# Mutating a minibinder against the RusA endonuclease

The target is the crossover junction endodeoxyribonuclease RusA from Pandoraea.

Target sequence: MKSLSLELPMPPSANRIWRNGAGRNYRSAEYMRFIRAVSVAVVAAGAPTFGDKRLEVHIRLHPATRARQDIDNRVKACLDALTHAGVMDDDSQVDVLVVDRGPVVKGGKSIVRLAVFDPAAEAVEYLMRG

Starting binder sequence: EKTVTLIRTKNAFRFNGDGSYMVIPFRNKKLSKETREAYKERGIKFWEDRGYKIVERPYTKDDQ

Computed backbone of the complex, before any changes:
Amino acid sequence: MKSLSLELPMPPSANRIWRNGAGRNYRSAEYMRFIRAVSVAVVAAGAPTFGDKRLEVHIRLHPATRARQDIDNRVKACLDALTHAGVMDDDSQVDVLVVDRGPVVKGGKSIVRLAVFDPAAEAVEYLMRG
Amino acid sequence: EKTVTLIRTKNAFRFNGDGSYMVIPFRNKKLSKETREAYKERGIKFWEDRGYKIVERPYTKDDQ
Repeated sequence: MKSLSLELPMPPSANRIWRNGAGRNYRSAEYMRFIRAVSVAVVAAGAPTFGDKRLEVHIRLHPATRARQDIDNRVKACLDALTHAGVMDDDSQVDVLVVDRGPVVKGGKSIVRLAVFDPAAEAVEYLMRG
Repeated sequence: EKTVTLIRTKNAFRFNGDGSYMVIPFRNKKLSKETREAYKERGIKFWEDRGYKIVERPYTKDDQ
């Protein structure tokens, strides 16, 4: 598999992954809904996997409003969900991560693209271009 | 006008822009220093191809 593109809901922010109750921490309902939504999208895409390959990941975040939001704060939930869905084995496989803000979309969404990262091929590509 | 700031932290090369960023982490310990420099050059090329100017500067505590 060379690449995968997924349209996903907006990932929850990192401070909304855990809730505290009954003297312990547990995963929030918001986070679990996101995990399930990503798993559904991955299954609909044919349950693809990159296994343990080195990866390049691009996350485009489409906020629901024009308000400035911290885009770093949503990456952990996104990578966790992809790992849980089996797209990759561990987020340590990500050698290059690009995150950007896209245009506002009603309700918010994210677009995630994953591709196999080959540093030797990319290094040769740079040399050939310039 | 359009710029990204390139910072070498202890754990990554970071390219920080307005509303976007790229991280090239150092956690793959098998990569040689030469290969990490090639990754940095690939990152520079990525942003330049998209019309950004690269401003390289030293890491500070404010950079997290």

Nothing here was measured in a lab: every structure and every outcome is a computer prediction.

## 1. Y21R and K45M

The binder's Tyr21, on its third strand, lay against the target's Ile71, Asp72 and Val99. It also hydrogen-bonded to Asp72 and paired backbone to backbone with Val99. Lys45, in the binder's helix, had no lasting target contact.

Predicted binding was sharply reduced, and the model could not place this variant reliably. Losing a well-seated aromatic ring is the likelier cause, although the two mutations were not separated.

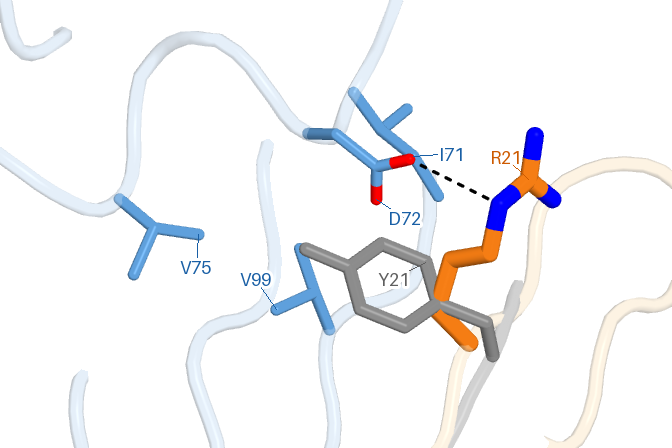
Y21R near the target's Ile71, Asp72, Val75 and Val99, with the old side chain in gray, the new one in orange and target residues in blue. In every panel, a dashed line is a polar contact in that particular model; the discussion ignores those that don't recur across predictions.

## 2. Y21K

The same tyrosine, with its ring against the target's Ile71, Asp72 and Val99, was replaced on its own by lysine.

The calculation disfavored the change. Lys21 formed a salt bridge with Asp72 and kept both the Ile71 contact and the backbone pairing, but it no longer nestled against Val99. Elsewhere, the binder's Arg14 lost its own bridge to Asp72, and Met22 and Phe46 lost hydrophobic contacts. A complementary charge was apparently a poor substitute for the ring's broad surface.

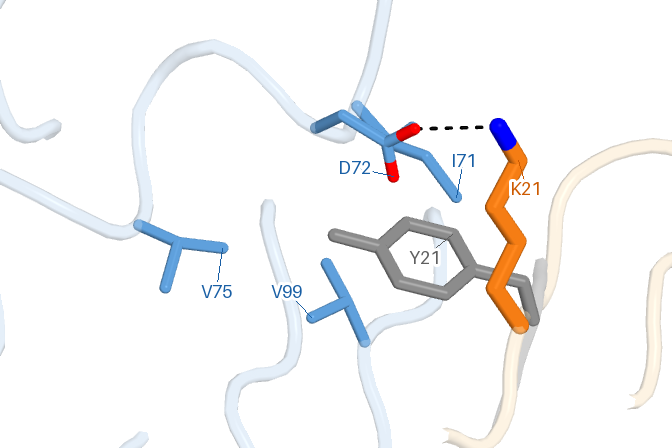
Y21K beside the target's Ile71, Asp72, Val75 and Val99.

## 3. E41D and G43D

Both mutations put aspartate into the binder's helix, where neither Glu41 nor Gly43 had consistently touched the target.

Predicted binding was greatly reduced, with no dependable docking arrangement. The contacts do not explain this. Aspartate is a poor helix former and may not fit the space left by a glycine, so the binder's own fold may have suffered.

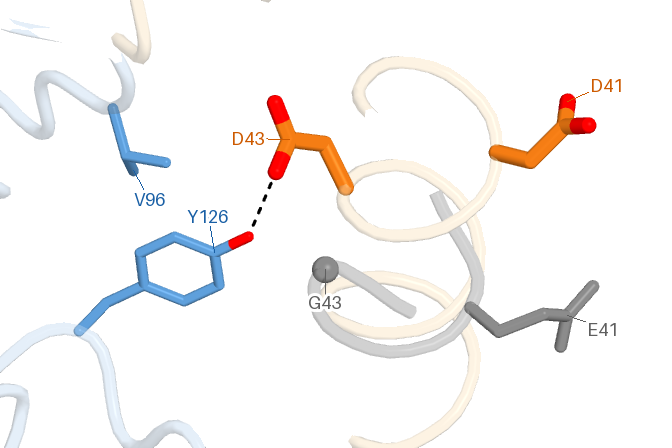
G43D and E41D, shown with the target's Val96 and Tyr126.

## 4. R8K and Y21P

Arg8, on the binder's first strand, had no regular partner on the target. Tyr21 supplied side-chain contacts with the target's Ile71, Asp72 and Val99, along with backbone pairing to Val99.

This variant was strongly disfavored by the calculation and yielded no trustworthy complex. Proline has neither an aromatic ring nor a backbone NH, and it distorts strands. That makes it a more plausible cause than the conservative R8K.

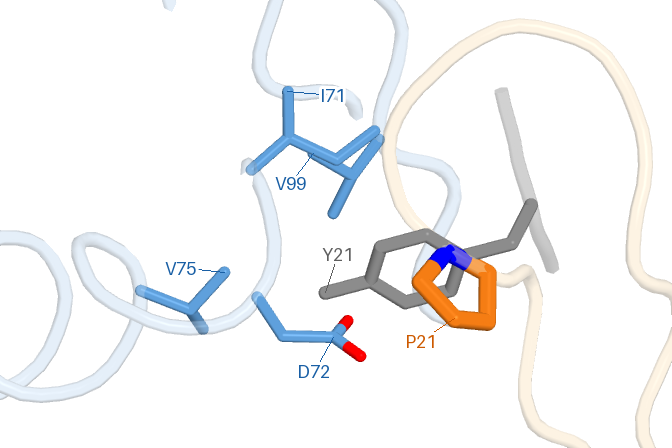
Y21P laid onto the parent's pose, with the target's Ile71, Asp72, Val75 and Val99.

## 5. I24V and Y39E

Ile24, on the binder's third strand, only grazed the target's Asp95 and Val96. Tyr39, in the helix, rested on the target's Phe117 and Pro119.

The pair reduced predicted binding severely and left the binder's position uncertain. A charged glutamate would be ill suited to covering those two nonpolar rings, though shortening Ile24 could also have contributed.

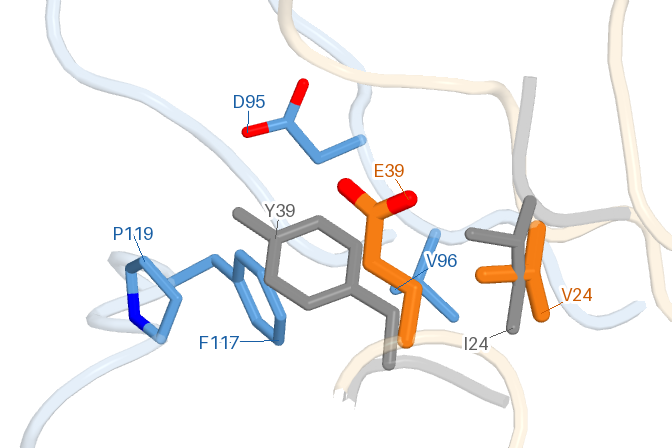
Y39E and I24V laid onto the parent's pose, with the target's Asp95, Val96, Phe117 and Pro119.

## 6. S20T

The binder's Ser20 sat against the target's Asp100, between two residues that made backbone hydrogen bonds to the target. Threonine added just a methyl group.

Predicted binding was nonetheless much reduced, and no convincing complex emerged. Threonine usually suits strands, so the result suggests that this site had little room for a branch next to the backbone.

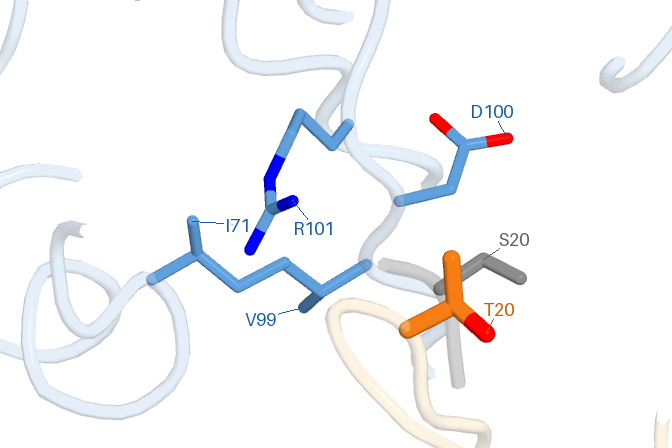
S20T near the target's Ile71, Val99, Asp100 and Arg101.

## 7. Y21R and M22I

These neighbors both lay on the binder's third strand. Tyr21 touched the target's Ile71, Asp72 and Val99, while Met22 covered its Val96 and Val98.

The calculation heavily disfavored the variant and found no reliable placement. Arginine at position 21 had now fared badly with two different companions, which pointed to the missing tyrosine and left the effect of M22I unknown.

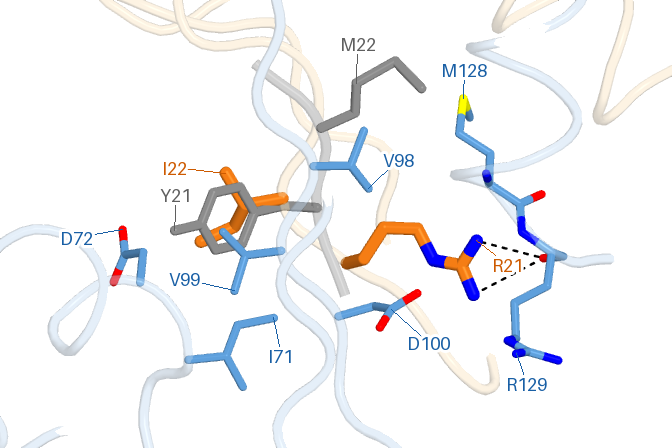
Y21R and M22I with target residues including Ile71, Asp72, Val98 and Val99.

## 8. N28G

Asn28, in a binder loop, only brushed the target's Arg54.

Predicted binding was essentially unchanged, so the starting design remained the parent. Gly28 made no lasting contact, and the neighboring Arg27 let go of the target's Asp91, Ser92 and Val94. The binder's Arg42 gained a hydrogen bond to the target's Ala121 backbone. Either these changes offset each other or the loop contacts mattered little.

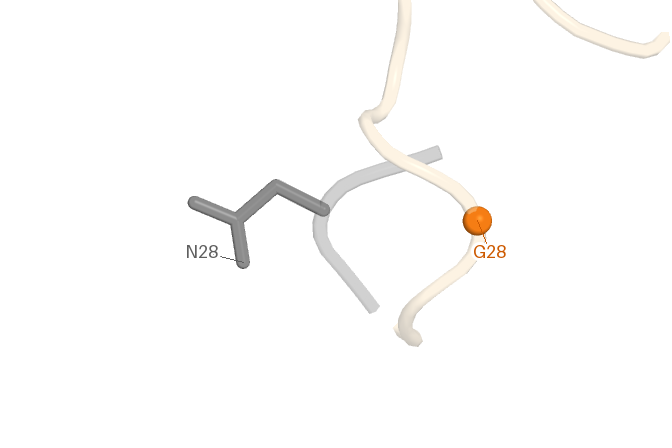
N28G with the old binder laid onto the new pose and no target residue close enough to be drawn.

## 9. S20E

Here the binder's Ser20, which touched the target's Asp100, became a longer, negatively charged residue.

This reduced predicted binding. Glu20 still touched Asp100, but the binder's Gly19 lost its backbone hydrogen bond to the target's Arg101, and Arg14 and Met22 also lost contacts. The binder's Asn28 and Leu31 picked up the target's Asp95 and Phe117, respectively, without making up the difference. Extra bulk and an acid beside an acid may have loosened the end of the strand pairing.

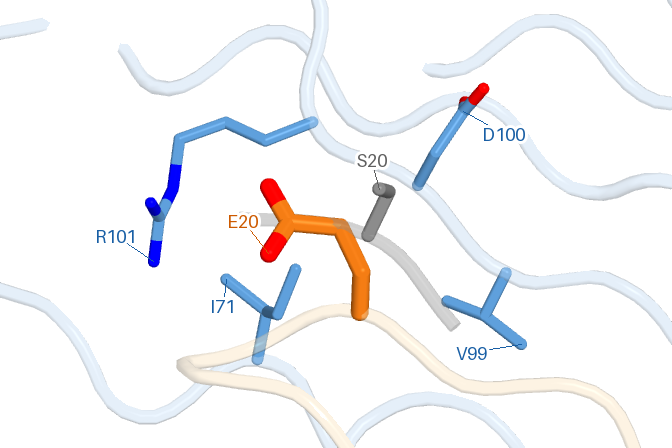
S20E alongside the target's Ile71, Val99, Asp100 and Arg101.

## 10. S20M

Methionine, long but uncharged, replaced the binder's Ser20 next to the target's Asp100.

The variant was strongly disfavored by the calculation, and its docking was unresolved. Threonine, glutamate and methionine differ in chemistry but are all larger than serine, so crowding was the simplest shared explanation.

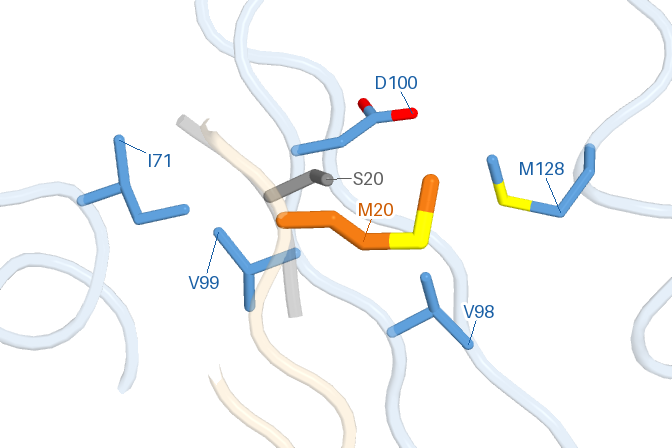
S20M with the target's Ile71, Val98, Val99, Asp100 and Met128.

## 11. S20A and R27K

The binder's Ser20 lay against the target's Asp100. Its loop residue Arg27 touched the target's Ser92 and hydrogen-bonded to the backbone of Asp91 and Val94.

Predicted binding was improved, and this variant became the parent. Ala20 kept the Asp100 contact. Lys27 still touched Ser92 but made neither hydrogen bond, and the binder's Arg14 lost its salt bridge to the target's Asp72. These contacts do not account for a gain. Alanine fits the idea of a cramped site, but either mutation could have helped.

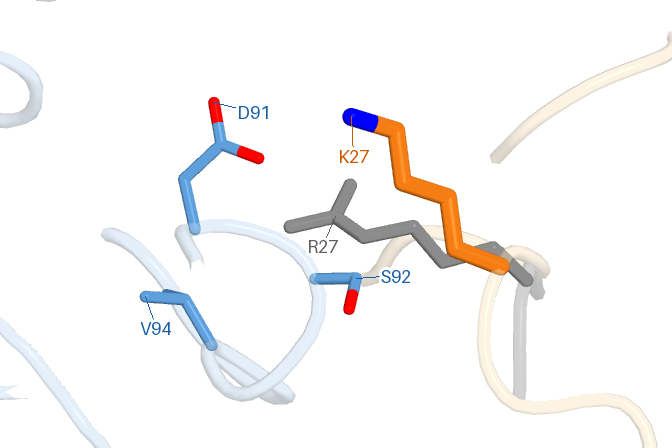
R27K near the target's Asp91, Ser92 and Val94.

## 12. R42Y

In the new parent, the helix residue Arg42 leaned on the target's Phe117 and Val124 and hydrogen-bonded to the backbone of Asp118 and Ala121.

The calculation favored tyrosine, and the mutation was carried forward. Tyr42 hydrogen-bonded to the target's Glu56 and fitted against Val96, Phe117 and Glu122. The binder's Ile24 settled onto Val96 and Tyr39 gained a hydrogen bond to the target's Asp95, while Pro25 lost touch with that aspartate. Tyrosine probably suited this mixed surface because its ring could cover nonpolar groups while its hydroxyl met a carboxylate.

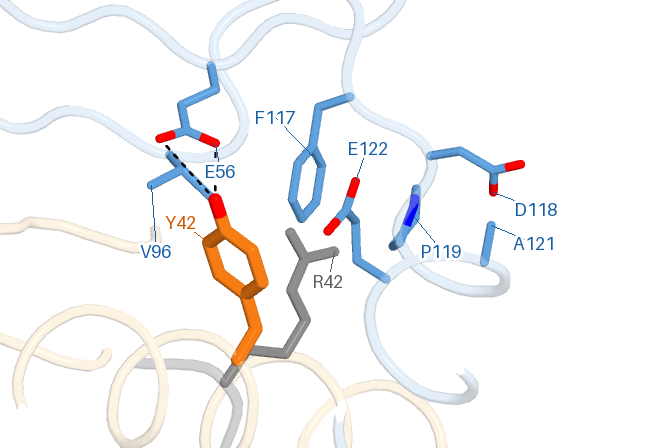
R42Y among target residues including Glu56, Val96, Phe117 and Glu122.

## 13. A20Q and K45E

The binder's Ala20 sat against the target's Asp100, and Lys45 by this stage touched the target's Tyr126.

Predicted binding was greatly reduced. Gln20 stayed on Asp100, but Glu45 lost Tyr126. The binder's Gly19 no longer paired with the target's Arg101, Tyr21 left Ile71 and Lys27 left Ser92. The binder's Lys29 also came near the like-charged Arg54 of the target. The disruption around position 20 again suggested crowding, though K45E may share the blame.

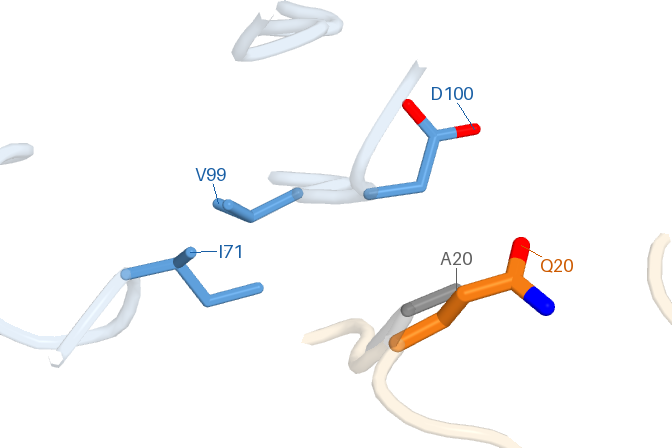
A20Q beside the target's Ile71, Val99 and Asp100.

## 14. E41Q and Y42R

In the binder's helix, Glu41 made only glancing contact with the target's Tyr126. Tyr42 hydrogen-bonded to the target's Glu56 and lay against Val96, Phe117 and Glu122.

The calculation disfavored this variant. The binder shifted, Gln41 had no steady partner, and Arg42 moved to the target's Pro119 and Ala120, hydrogen-bonding to the proline's backbone. The binder's Tyr39 lost its hydrogen bond to the target's Asp95, which Pro25 and Lys29 now contacted. Although E41Q came along, the result agreed with the earlier preference for tyrosine at position 42.

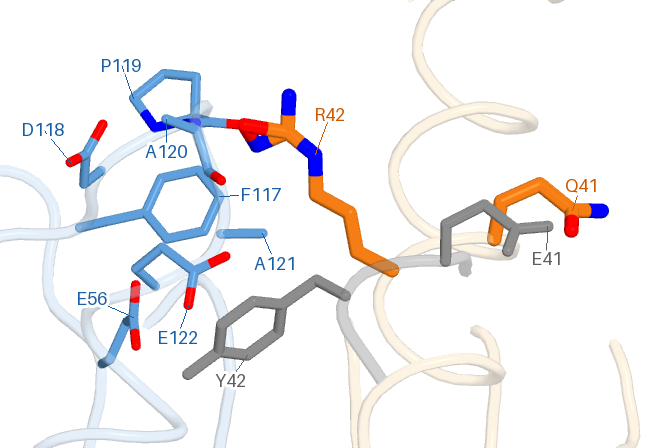
Y42R and E41Q with target residues including Glu56, Phe117, Pro119 and Ala120.

## 15. T9S and A20S

Thr9, on the binder's first strand, had no persistent target contact. Ala20, against the target's Asp100, was returned to serine.

Predicted binding was reduced. Ser9 remained out of contact and Ser20 still touched Asp100. The binder's Lys29 gained a salt bridge to the target's Asp95, while Lys27 left Ser92. The result was consistent with alanine fitting better than serine, but T9S could also have weakened the binder's sheet.

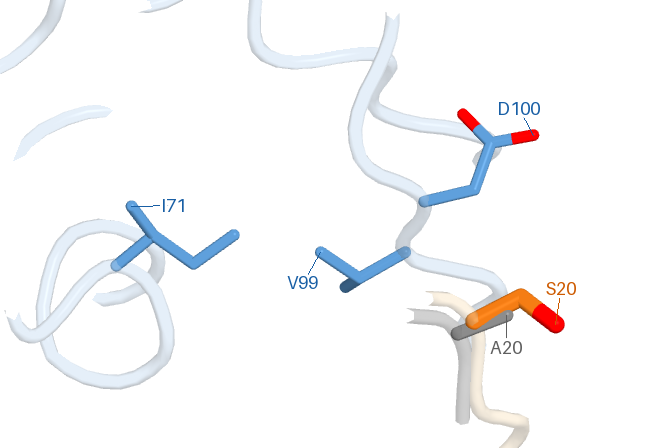
A20S near the target's Ile71, Val99 and Asp100.

## 16. A38E

Ala38, in the binder's helix, was only just within reach of the target's Ala123.

Glutamate improved predicted binding, making this variant the next parent. The binder shifted, with Glu38 resting on the target's Pro119 and Phe46 reaching its His58, while Lys27 lost Ser92. Glu38 formed no salt bridge, so the benefit probably came from the longer side chain's reach and the reseating of the helix.

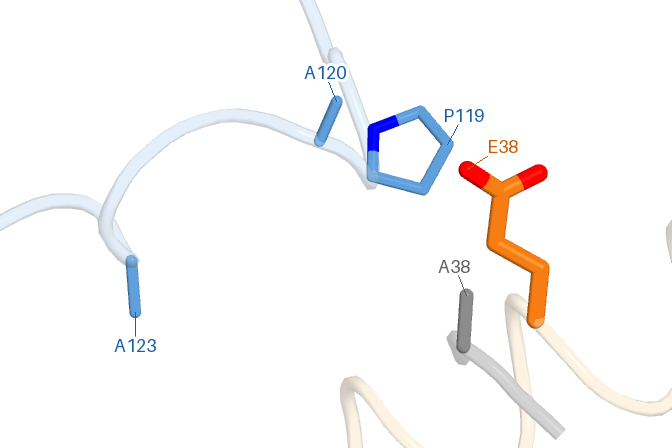
A38E with the target's Pro119, Ala120 and Ala123.

## 17. N16L and K30N

Neither Asn16, on the binder's second strand, nor Lys30, in a loop, had a steady contact with the target.

Predicted binding was about the same, and the parent was kept. Leu16 and Asn30 also stayed clear of the target, which probably explains why such different chemistry was tolerated.

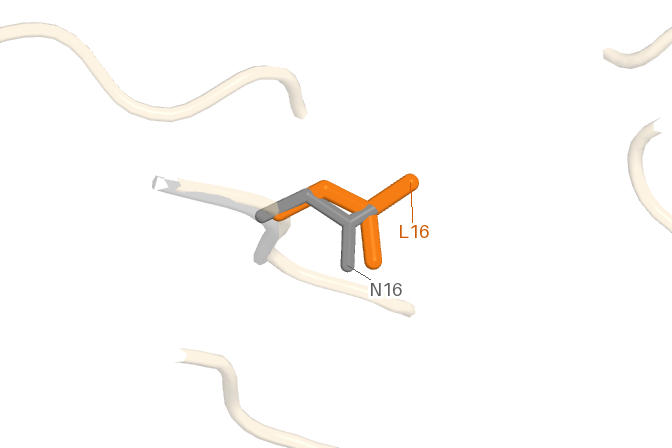
N16L, with no target residue close enough to be drawn.

## 18. D18E

Asp18, in the loop before the binder's third strand, had no regular target partner.

Lengthening it left predicted binding effectively unchanged, and the mutation was not kept. Glu18 found no partner either, and a new contact between the binder's Phe46 and the target's Ala123 brought no evident benefit.

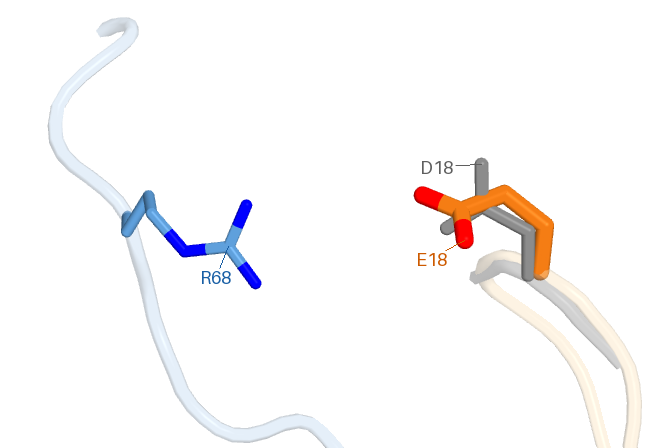
D18E shown with the target's Arg68.

## The final design and what RusA wants from a binder

The best design was variant 16, carrying S20A, R27K, A38E and R42Y. Its interface was confidently modelled, and its predicted binding was greatly improved over the start.

Final binder sequence: EKTVTLIRTKNAFRFNGDGAYMVIPFKNKKLSKETREEYKEYGIKFWEDRGYKIVERPYTKDDQ

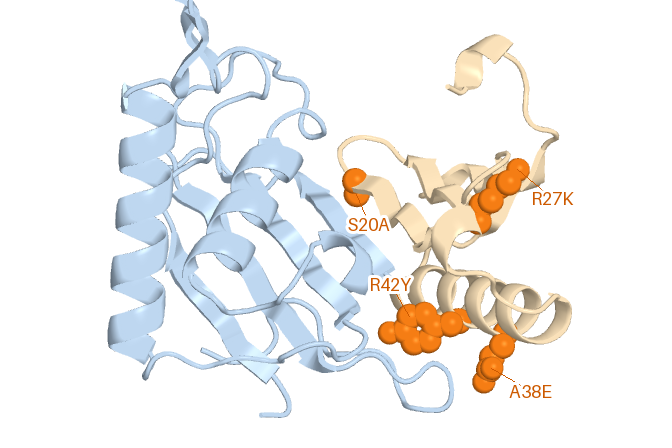
The whole final complex, with the target in pale blue, the binder in pale orange and side chains that differ from the start as orange spheres.

The predictions favor a binder that pairs a strand with the target's own, using the backbone of Gly19, Tyr21 and Val23 to meet the target's Arg101, Val99 and Leu97. On that binder strand, position 20 should be very small, with alanine in the best design. Position 21 did best as tyrosine, covering the target's Ile71, Asp72 and Val99. The binder's Met22 and Ile24 provided nonpolar cover for the target's Val96 and Val98, though neither was tested alone.

Along the binder's helix, the predictions favor aromatic side chains. Tyr39 and Tyr42 covered the target's Phe117 and Pro119 while hydrogen-bonding to its Asp95 and Glu56, respectively. The binder's Phe46 and Trp47, never mutated, lay on the target's Val98, and glutamate at position 38 extended the contact with Pro119.

The calculations argue against anything larger than serine at binder position 20, and against lysine, arginine or proline at 21. Variants with glutamate at 39 or aspartates at 41 and 43 also fared poorly, though only as paired mutations. Binder positions 16, 18, 28 and 30 tolerated the changes tried. Salt bridges were an unreliable guide here, and the predictions more consistently favored intact strand pairing and well-fitted aromatic rings.